Scientist: A histidine flanked by methionines marks this site on a DUF305 domain-containing protein from an unclassified Synechococcus.

The target sequence is: MYPVALRPDGDPNSMADLVRMSPEVIAGMRMSGTKPTRENRVQWFLEGMIEHHGGALQMAHEARKNSTNPTILRLAREIIVAQRKEIIDLRKMLQSEGMNKSDYYKFDGLFAL

The starting minibinder is: ESLEELVDEIQEITEERLDEIEARADDRTREYTKRGGGDDDDEDDDPTRIIIRALLKFKLISELYSKPFKKIKLHLRRRRRRRR

The predicted pose of the binder on its target:
Amino acid sequence: MYPVALRPDGDPNSMADLVRMSPEVIAGMRMSGTKPTRENRVQWFLEGMIEHHGGALQMAHEARKNSTNPTILRLAREIIVAQRKEIIDLRKMLQSEGMNKSDYYKFDGLFAL
Amino acid sequence: ESLEELVDEIQEITEERLDEIEARADDRTREYTKRGGGDDDDEDDDPTRIIIRALLKFKLISELYSKPFKKIKLHLRRRRRRRR
């Protein structure tokens, strides 16, 4: 099985390429995408953080599928447990602001270990 | 005090600490992948090392966000109570 991190691009964040993430997810993970307005800055940030955490789930699961290294397996598990909890909290924050989109649930299929 | 100010604070902290987080991830990765002999080759090409480094970077970034996220949650709880 080919290791997930063998990417030729040299970017320290290159694991994002391993799951073919959209530009929007990558921008959320790096907080460098489309600039928010003053009016939507909080929504933009919370939605971007859901994308960031979803990307972390994707990478952690890919690492688990492609490695038997016990350190990798432990770190990936820790990331999945922590990041899934924060996705739930983030969409609760958005819901308390009147926003509840189906996109906020798109990573729930990755919550299981 | 406002949610907008909290978001700005998180973004500033993240930008200021990114280099520190990357250096910490490198150091921790070297500890996890050390095989007893000090070999100074380009270990950045080692697949295990690359994966561990990326995972540690995400973990350290998540730790950076935990306090700011708690502040946002508390702010939203106060806002909801004041609506009534």

Colleague: The structures and binding changes all come from a computational model, not from measurement. The binder meets the target with two helices. Each round makes substitutions in the running best binder, and they carry forward only if predicted binding improves.

Scientist: Round one is F58→W/I61→Q/Y65→F/I72→T, in the second helix. F58 lies against target M29, H52, A56 and M59, Y65 against M49, and I72 against M93, while I61 has no steady partner. Should this set be avoided?

Colleague: Yes, predicted binding drops sharply. The binder shifts, W58 adds target G55, Q61 hydrogen-bonds to H52, F65 keeps M49, and T72 loses M93. Crowding at 58 or lost hydrophobic contact at 72 may contribute.

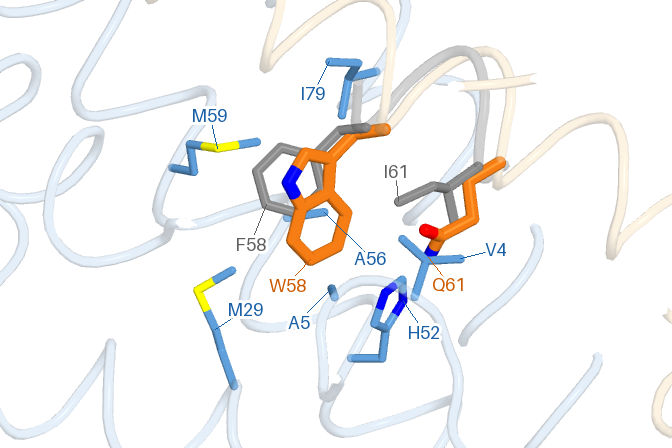
F58→W/I61→Q near target M29, H52 and M59, with old side chains gray, new ones orange and target residues blue. Here and below, any dashes link polar atoms that lie close in one sampled model; some don't hold up in repeat predictions, and the text doesn't count them.

Scientist: In E4→P/G36→D/F58→D, first-helix E4 touches target R41 and V42, loop residue G36 is free, and F58 sits as before. Does this damage binding?

Colleague: It doesn't; predicted binding improves, making this the running best. P4 keeps target V42, D36 stays free, and D58 rests on M59 and I79, hydrogen-bonding to Q83 in place of binder S62. A small acceptor may suit that glutamine, though no substitution is isolated.

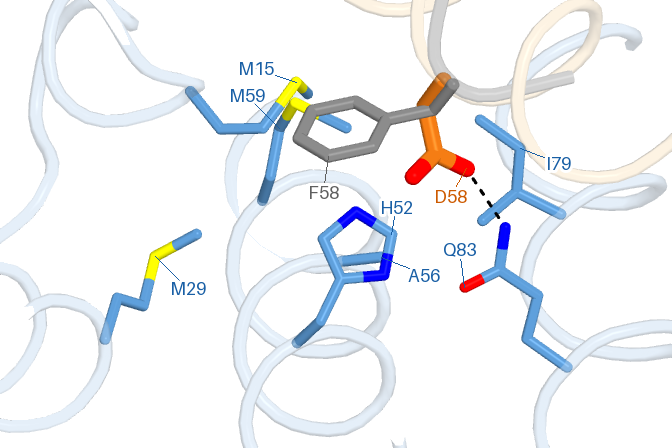
F58→D near target M59, I79 and Q83.

Scientist: Next is T48→D/I50→R/S62→F/P68→A, in the second helix. T48 grazes target N69 and I72, S62 now hydrogen-bonds to E86, and the others lack partners. Has binding improved over the running best?

Colleague: Yes, predicted binding has improved, and all four carry forward. D48 hydrogen-bonds to target N69, R50 reaches L18, and F62 nestles among H53, A82, Q83 and E86. The ring plausibly fills space serine left open, while A68, still without contacts, may steady the helix by replacing proline.

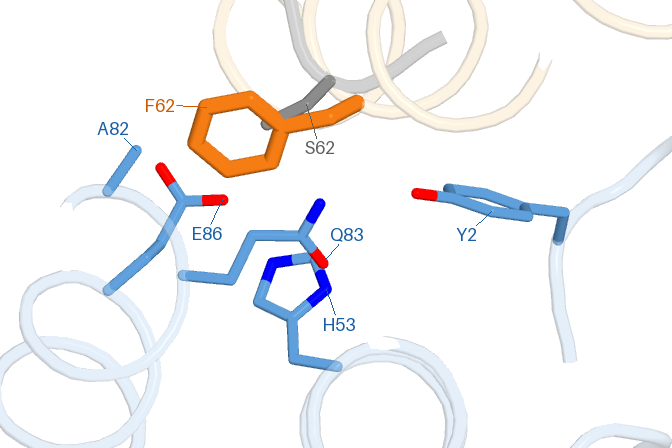
S62→F near target H53, A82, Q83 and E86.

Scientist: Take E15→K/Y32→F/A54→L. In the first helix, E15 is free and Y32 touches target T71 and L75; in the second, A54 brushes target L18 and M59. Tell me plainly whether this helps or harms.

Colleague: It harms predicted binding. K15 stays free, F32 keeps both partners and L54 meets target M15, so the contacts don't explain the decline.

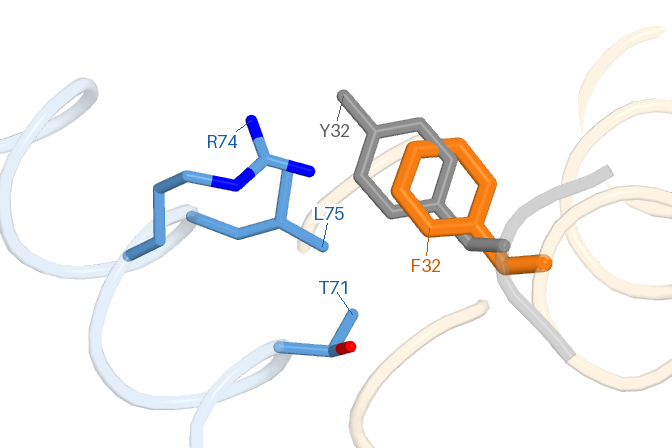
Y32→F near target T71, R74 and L75.

Scientist: In D8→A/P47→L/Y65→E, D8 forms a salt bridge with target R41, P47 is free, and Y65 covers target P3, F45, M49 and H52. Should this be avoided?

Colleague: Not necessarily; it's predicted to be neutral, so the running best stands. A8 loses the bridge, L47 grazes target L18, and E65 hydrogen-bonds to H52 and touches H53. Polar contact with those histidines may offset the losses.

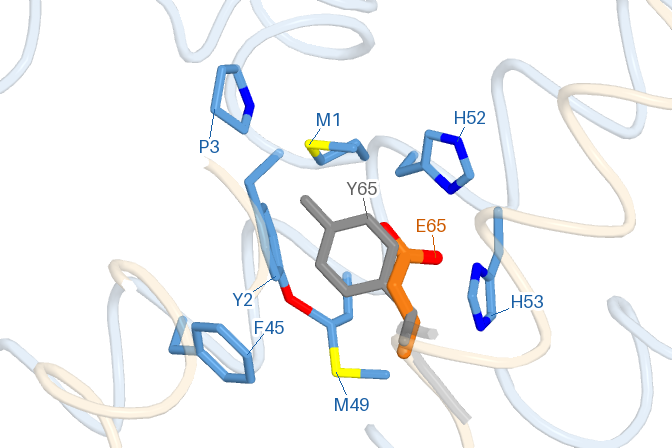
Y65→E near target F45, M49, H52 and H53.

Scientist: Assess whether D8→E/F69→Y/L76→I damages binding. D8 pairs with target R41, F69 sits among L46, M49, E86, D89, L90 and M93, and L76 touches M93.

Colleague: It doesn't; modelled binding is stable. In a shifted pose, Y69 keeps its neighbors and hydrogen-bonds to the target's D89 backbone, and I76 keeps M93. E8 loses the salt bridge, but binder R80 gains one with target E97, perhaps balancing it.

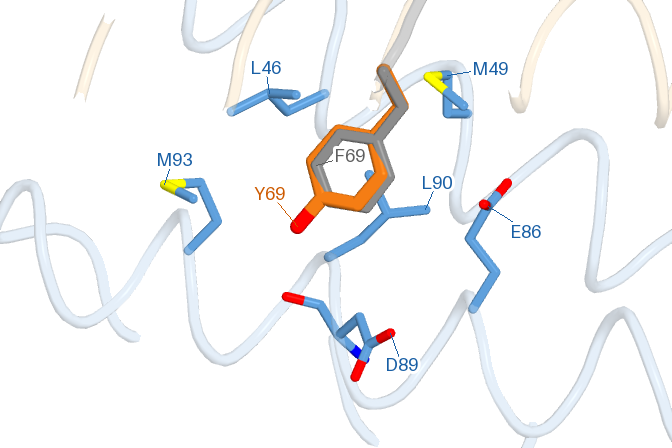
F69→Y near target M49, D89, L90 and M93.

Scientist: With V7→F/D48→Y/K59→E, V7 starts against target R41, V42 and F45, D48 bonded to N69, and K59 paired with E78. Is binding better than in the running best?

Colleague: No, predicted binding has declined steeply. The binder moves, F7 loses target V42, and Y48 leaves N69 for N66. E59 loses target E78 and bonds to Q83, but lies near E86. Charge repulsion and bulk at 48 are both plausible causes.

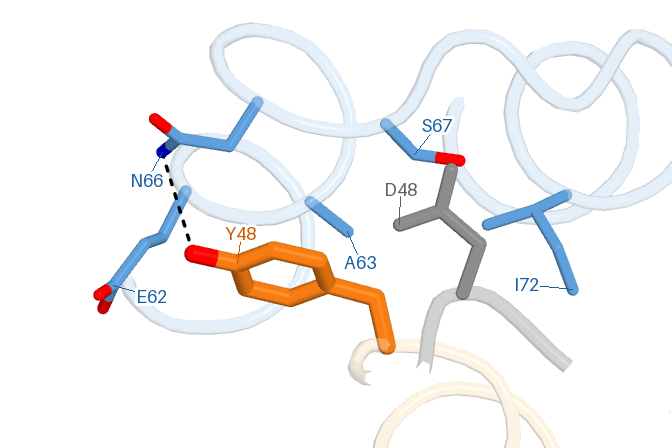
D48→Y near target E62, N66 and S67, with the old binder laid onto the new pose.

Scientist: Does I21→N/D48→R/L55→W/F62→A help or harm? I21 is free, D48 bonds to target N69, L55 sits among A63, I72, L75 and I79, and F62 lies by H53 and Q83.

Colleague: It greatly harms predicted binding. No reliable placement emerges, so the new contacts are unknown. Tryptophan may overfill leucine's hydrophobic niche, while alanine removes the ring at 62.

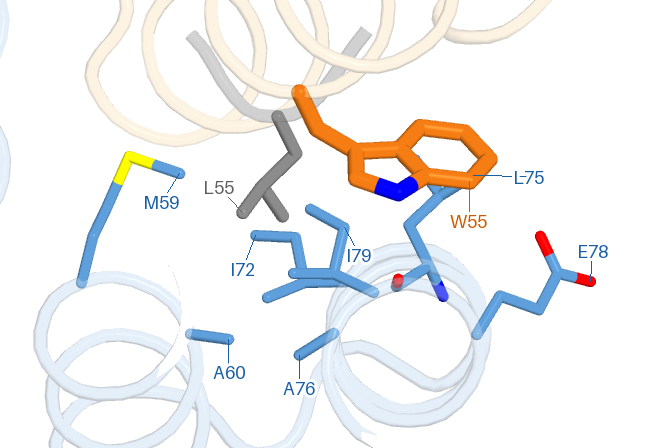
L55→W near target I72, L75 and I79, with the variant laid onto the earlier design's pose.

Scientist: Should D42→S/D48→N/L64→A/Y65→Q be avoided? Loop residue D42 and helical L64 lack partners, D48 bonds to target N69, and Y65 covers the patch around M49.

Colleague: Yes, predicted binding drops. N48 keeps target I72 but loses N69, and Q65 keeps only M49. Asparagine is about aspartate's size, hinting that the carboxylate matters at 48, though the other substitutions may contribute.

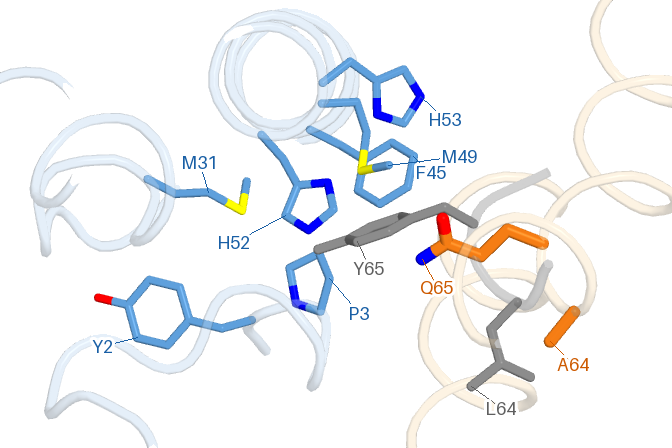
Y65→Q/L64→A near target F45, M49 and H52.

Scientist: Consider Y32→D/D58→F/F62→V/R79→N. Y32 touches target T71 and L75, D58 now hydrogen-bonds to Y2 and Q83, F62 spans H53 to E86, and R79 pairs with E97. Does this damage binding?

Colleague: It does; predicted binding suffers badly. The pose changes, D32 and N79 disengage, F58 loses both hydrogen bonds, and V62 retains only target Q83. That fits a preference for aspartate at 58 and a large ring at 62, without isolating either.

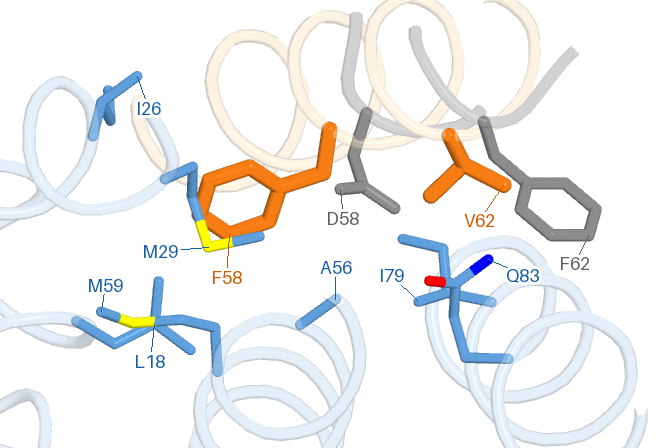
D58→F/F62→V near target M29, M59 and Q83.

Scientist: In D48→H/L55→A/Y65→L, D48 bonds to target N69, L55 sits by L75 and I79, and Y65 by F45 and M49. Does this improve on the running best?

Colleague: No, predicted binding falls far below it, and the binder's position is too uncertain to read contacts. Alanine may leave a hollow at 55. With round eight, this suggests leucine's size suits that niche, although both rounds also replace D48.

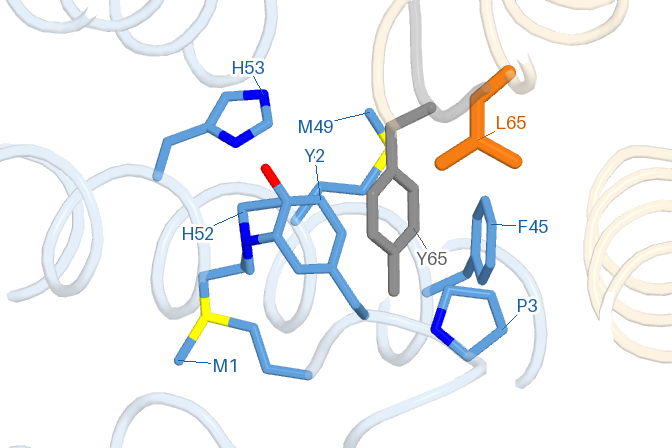
Y65→L near target F45, M49 and H52, with the variant laid onto the earlier design's pose.

Scientist: Tell me whether D48→E/D58→K/F62→T/R79→L helps or harms. D48 bonds to target N69, D58 to Y2 and Q83, and R79 to E97, while F62 lies against A82 and its neighbors.

Colleague: It harms predicted binding severely. E48 keeps its target partners, but K58 trades Y2 and Q83 for a bond to H52. T62 bonds to target Q83 yet loses A82 and E86, and L79 loses E97. New hydrogen bonds apparently cannot replace the previous fit.

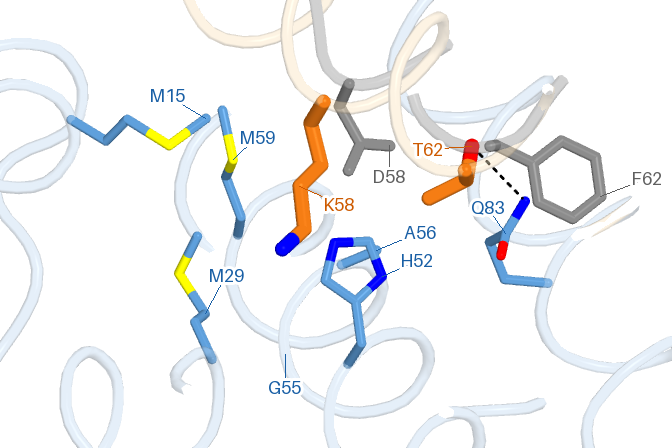
D58→K/F62→T near target M29, H52, M59 and Q83.

Scientist: Should D48→R/D58→N/S66→E/F69→W be avoided? D48 bonds to target N69, D58 to Y2 and Q83, and S66 to E86, while F69 fills the pocket around L90.

Colleague: Yes, predicted binding drops heavily. The binder shifts, R48 loses its hydrogen bond, N58 loses target Y2, E66 disengages, and W69 retains only E86. That target glutamate may repel E66, and tryptophan may be too large for the pocket.

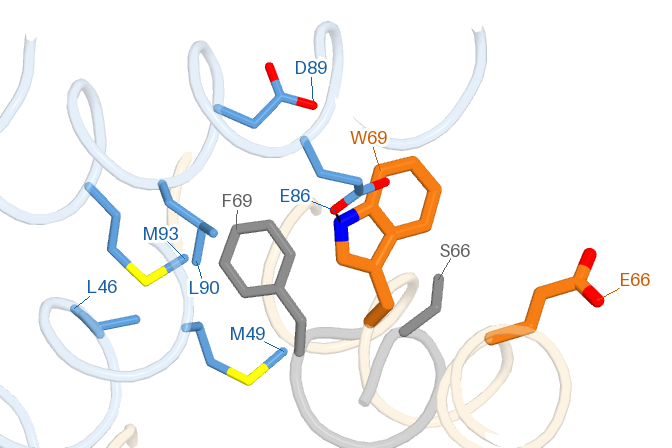
F69→W/S66→E near target E86, D89, L90 and M93.

Scientist: Assess whether Y65→L/L76→R/R84→Q damages binding. Y65 covers target P3, F45, M49 and H52, L76 touches M93, and terminal R84 is free.

Colleague: It doesn't; computed binding is stable. L65 touches target H52 and H53, while R76 keeps M93, bonds to S96 and forms a salt bridge with E97. Unless those gains mask a cost, Y65→L is unlikely to explain round eleven.

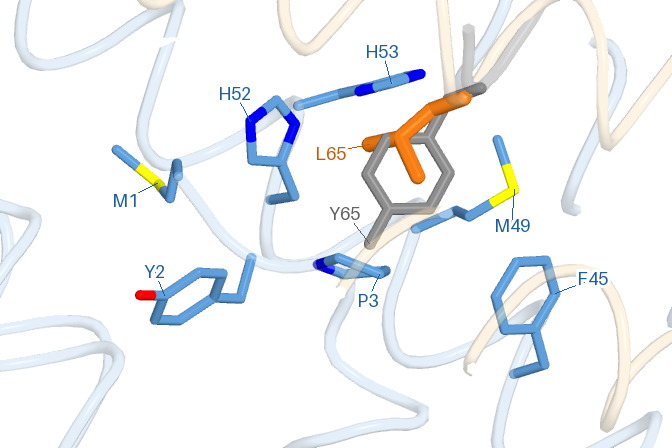
Y65→L near target M49, H52 and H53.

Scientist: In L18→M/I21→M/I61→E, binder L18 touches target V4, I21 is free, and I61 touches target Y2. Has binding improved over the running best?

Colleague: No, predicted binding has declined. The methionines leave their positions' contacts unchanged, but E61 leaves target Y2 to bond with H52, and binder Y65 loses F45. A hydrophobic side chain at 61 probably suits the target's tyrosine ring better.

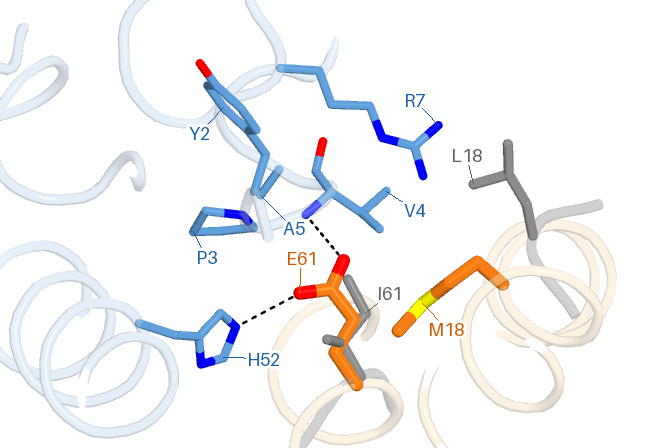
I61→E/L18→M near target Y2, V4 and H52.

Scientist: Does V7→Q/Y32→W/F62→H/Y65→M help or harm? V7 touches target R41, V42 and F45, Y32 touches T71 and L75, F62 lies by H53 and A82, and Y65 by F45 and M49.

Colleague: It harms modelled binding. The pose moves, Q7 leaves target V42 and F45 for the R38 backbone, and W32 disengages. H62 bonds to target E86 but loses H53 and A82, and M65 loses P3 and F45. Reduced nonpolar packing is a likely cause.

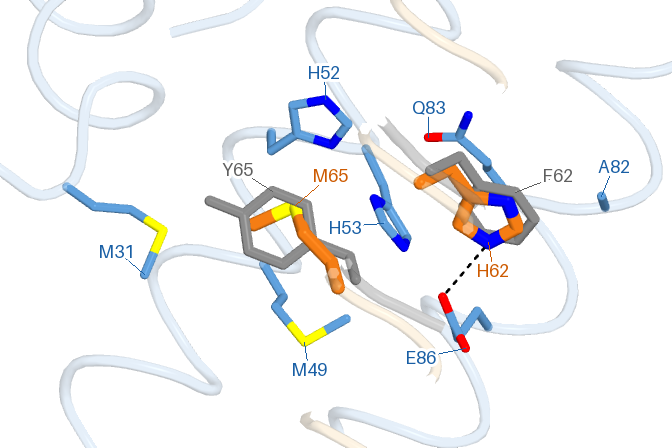
Y65→M/F62→H near target M49, H52, Q83 and E86.

Scientist: Should A54→R/F69→K/R79→L be avoided? A54 brushes target L18 and M59, F69 occupies the pocket edged by E86 and D89, and R79 pairs with E97.

Colleague: Not necessarily; the prediction is neutral. R54 touches target M59, L79 loses E97, and K69 keeps most of the pocket while forming salt bridges with E86 and D89. Lysine's carbon chain may stand in for the ring as its charge meets the acidic rim.

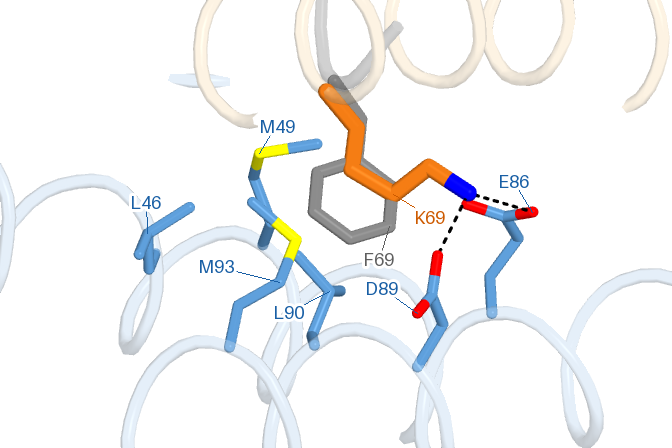
F69→K near target E86, D89, L90 and M93.

Scientist: Which design comes out best overall?

Colleague: The one from round three, carrying E4→P/G36→D/T48→D/I50→R/F58→D/S62→F/P68→A. It is predicted to bind far better than the start, with a confidently modelled interface.

Its sequence is: ESLPELVDEIQEITEERLDEIEARADDRTREYTKRDGGDDDDEDDDPDRRIIRALLKDKLIFELYSKAFKKIKLHLRRRRRRRR

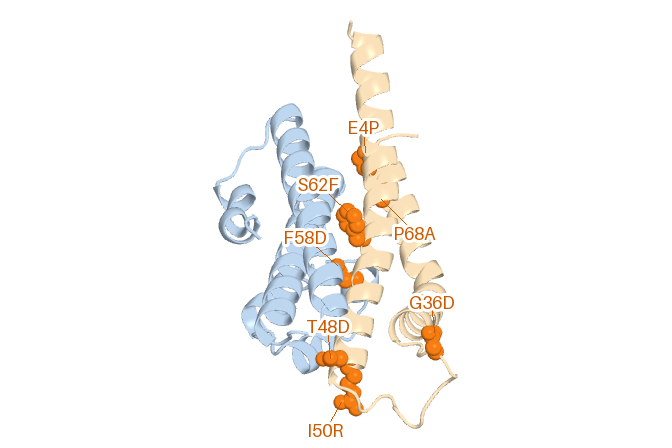
The final complex, with the target pale blue, the binder pale orange and side chains that differ from the start as orange spheres.

Scientist: So what does this target want from a binder?

Colleague: The substitutions come in groups, so each preference is an inference. The predictions favor a second helix that mixes hydrophobic packing with short polar contacts. That means leucine at 55 against target I72, L75 and I79, isoleucine at 61 against Y2, and phenylalanine at 62 between H53 and A82. Alongside go aspartate at 48 for target N69, aspartate at 58 for Y2 and Q83, and lysine at 59 for E78. Binder V7 and Y32 add packing from the first helix.

Binder positions 8, 65, 76 and 79 look more tolerant, and 69 accepts phenylalanine, tyrosine or lysine. The predictions disfavor sets that replace either key aspartate, greatly resize 55, shrink 62, put tryptophan at 69, or introduce glutamate at 59, 61 or 66.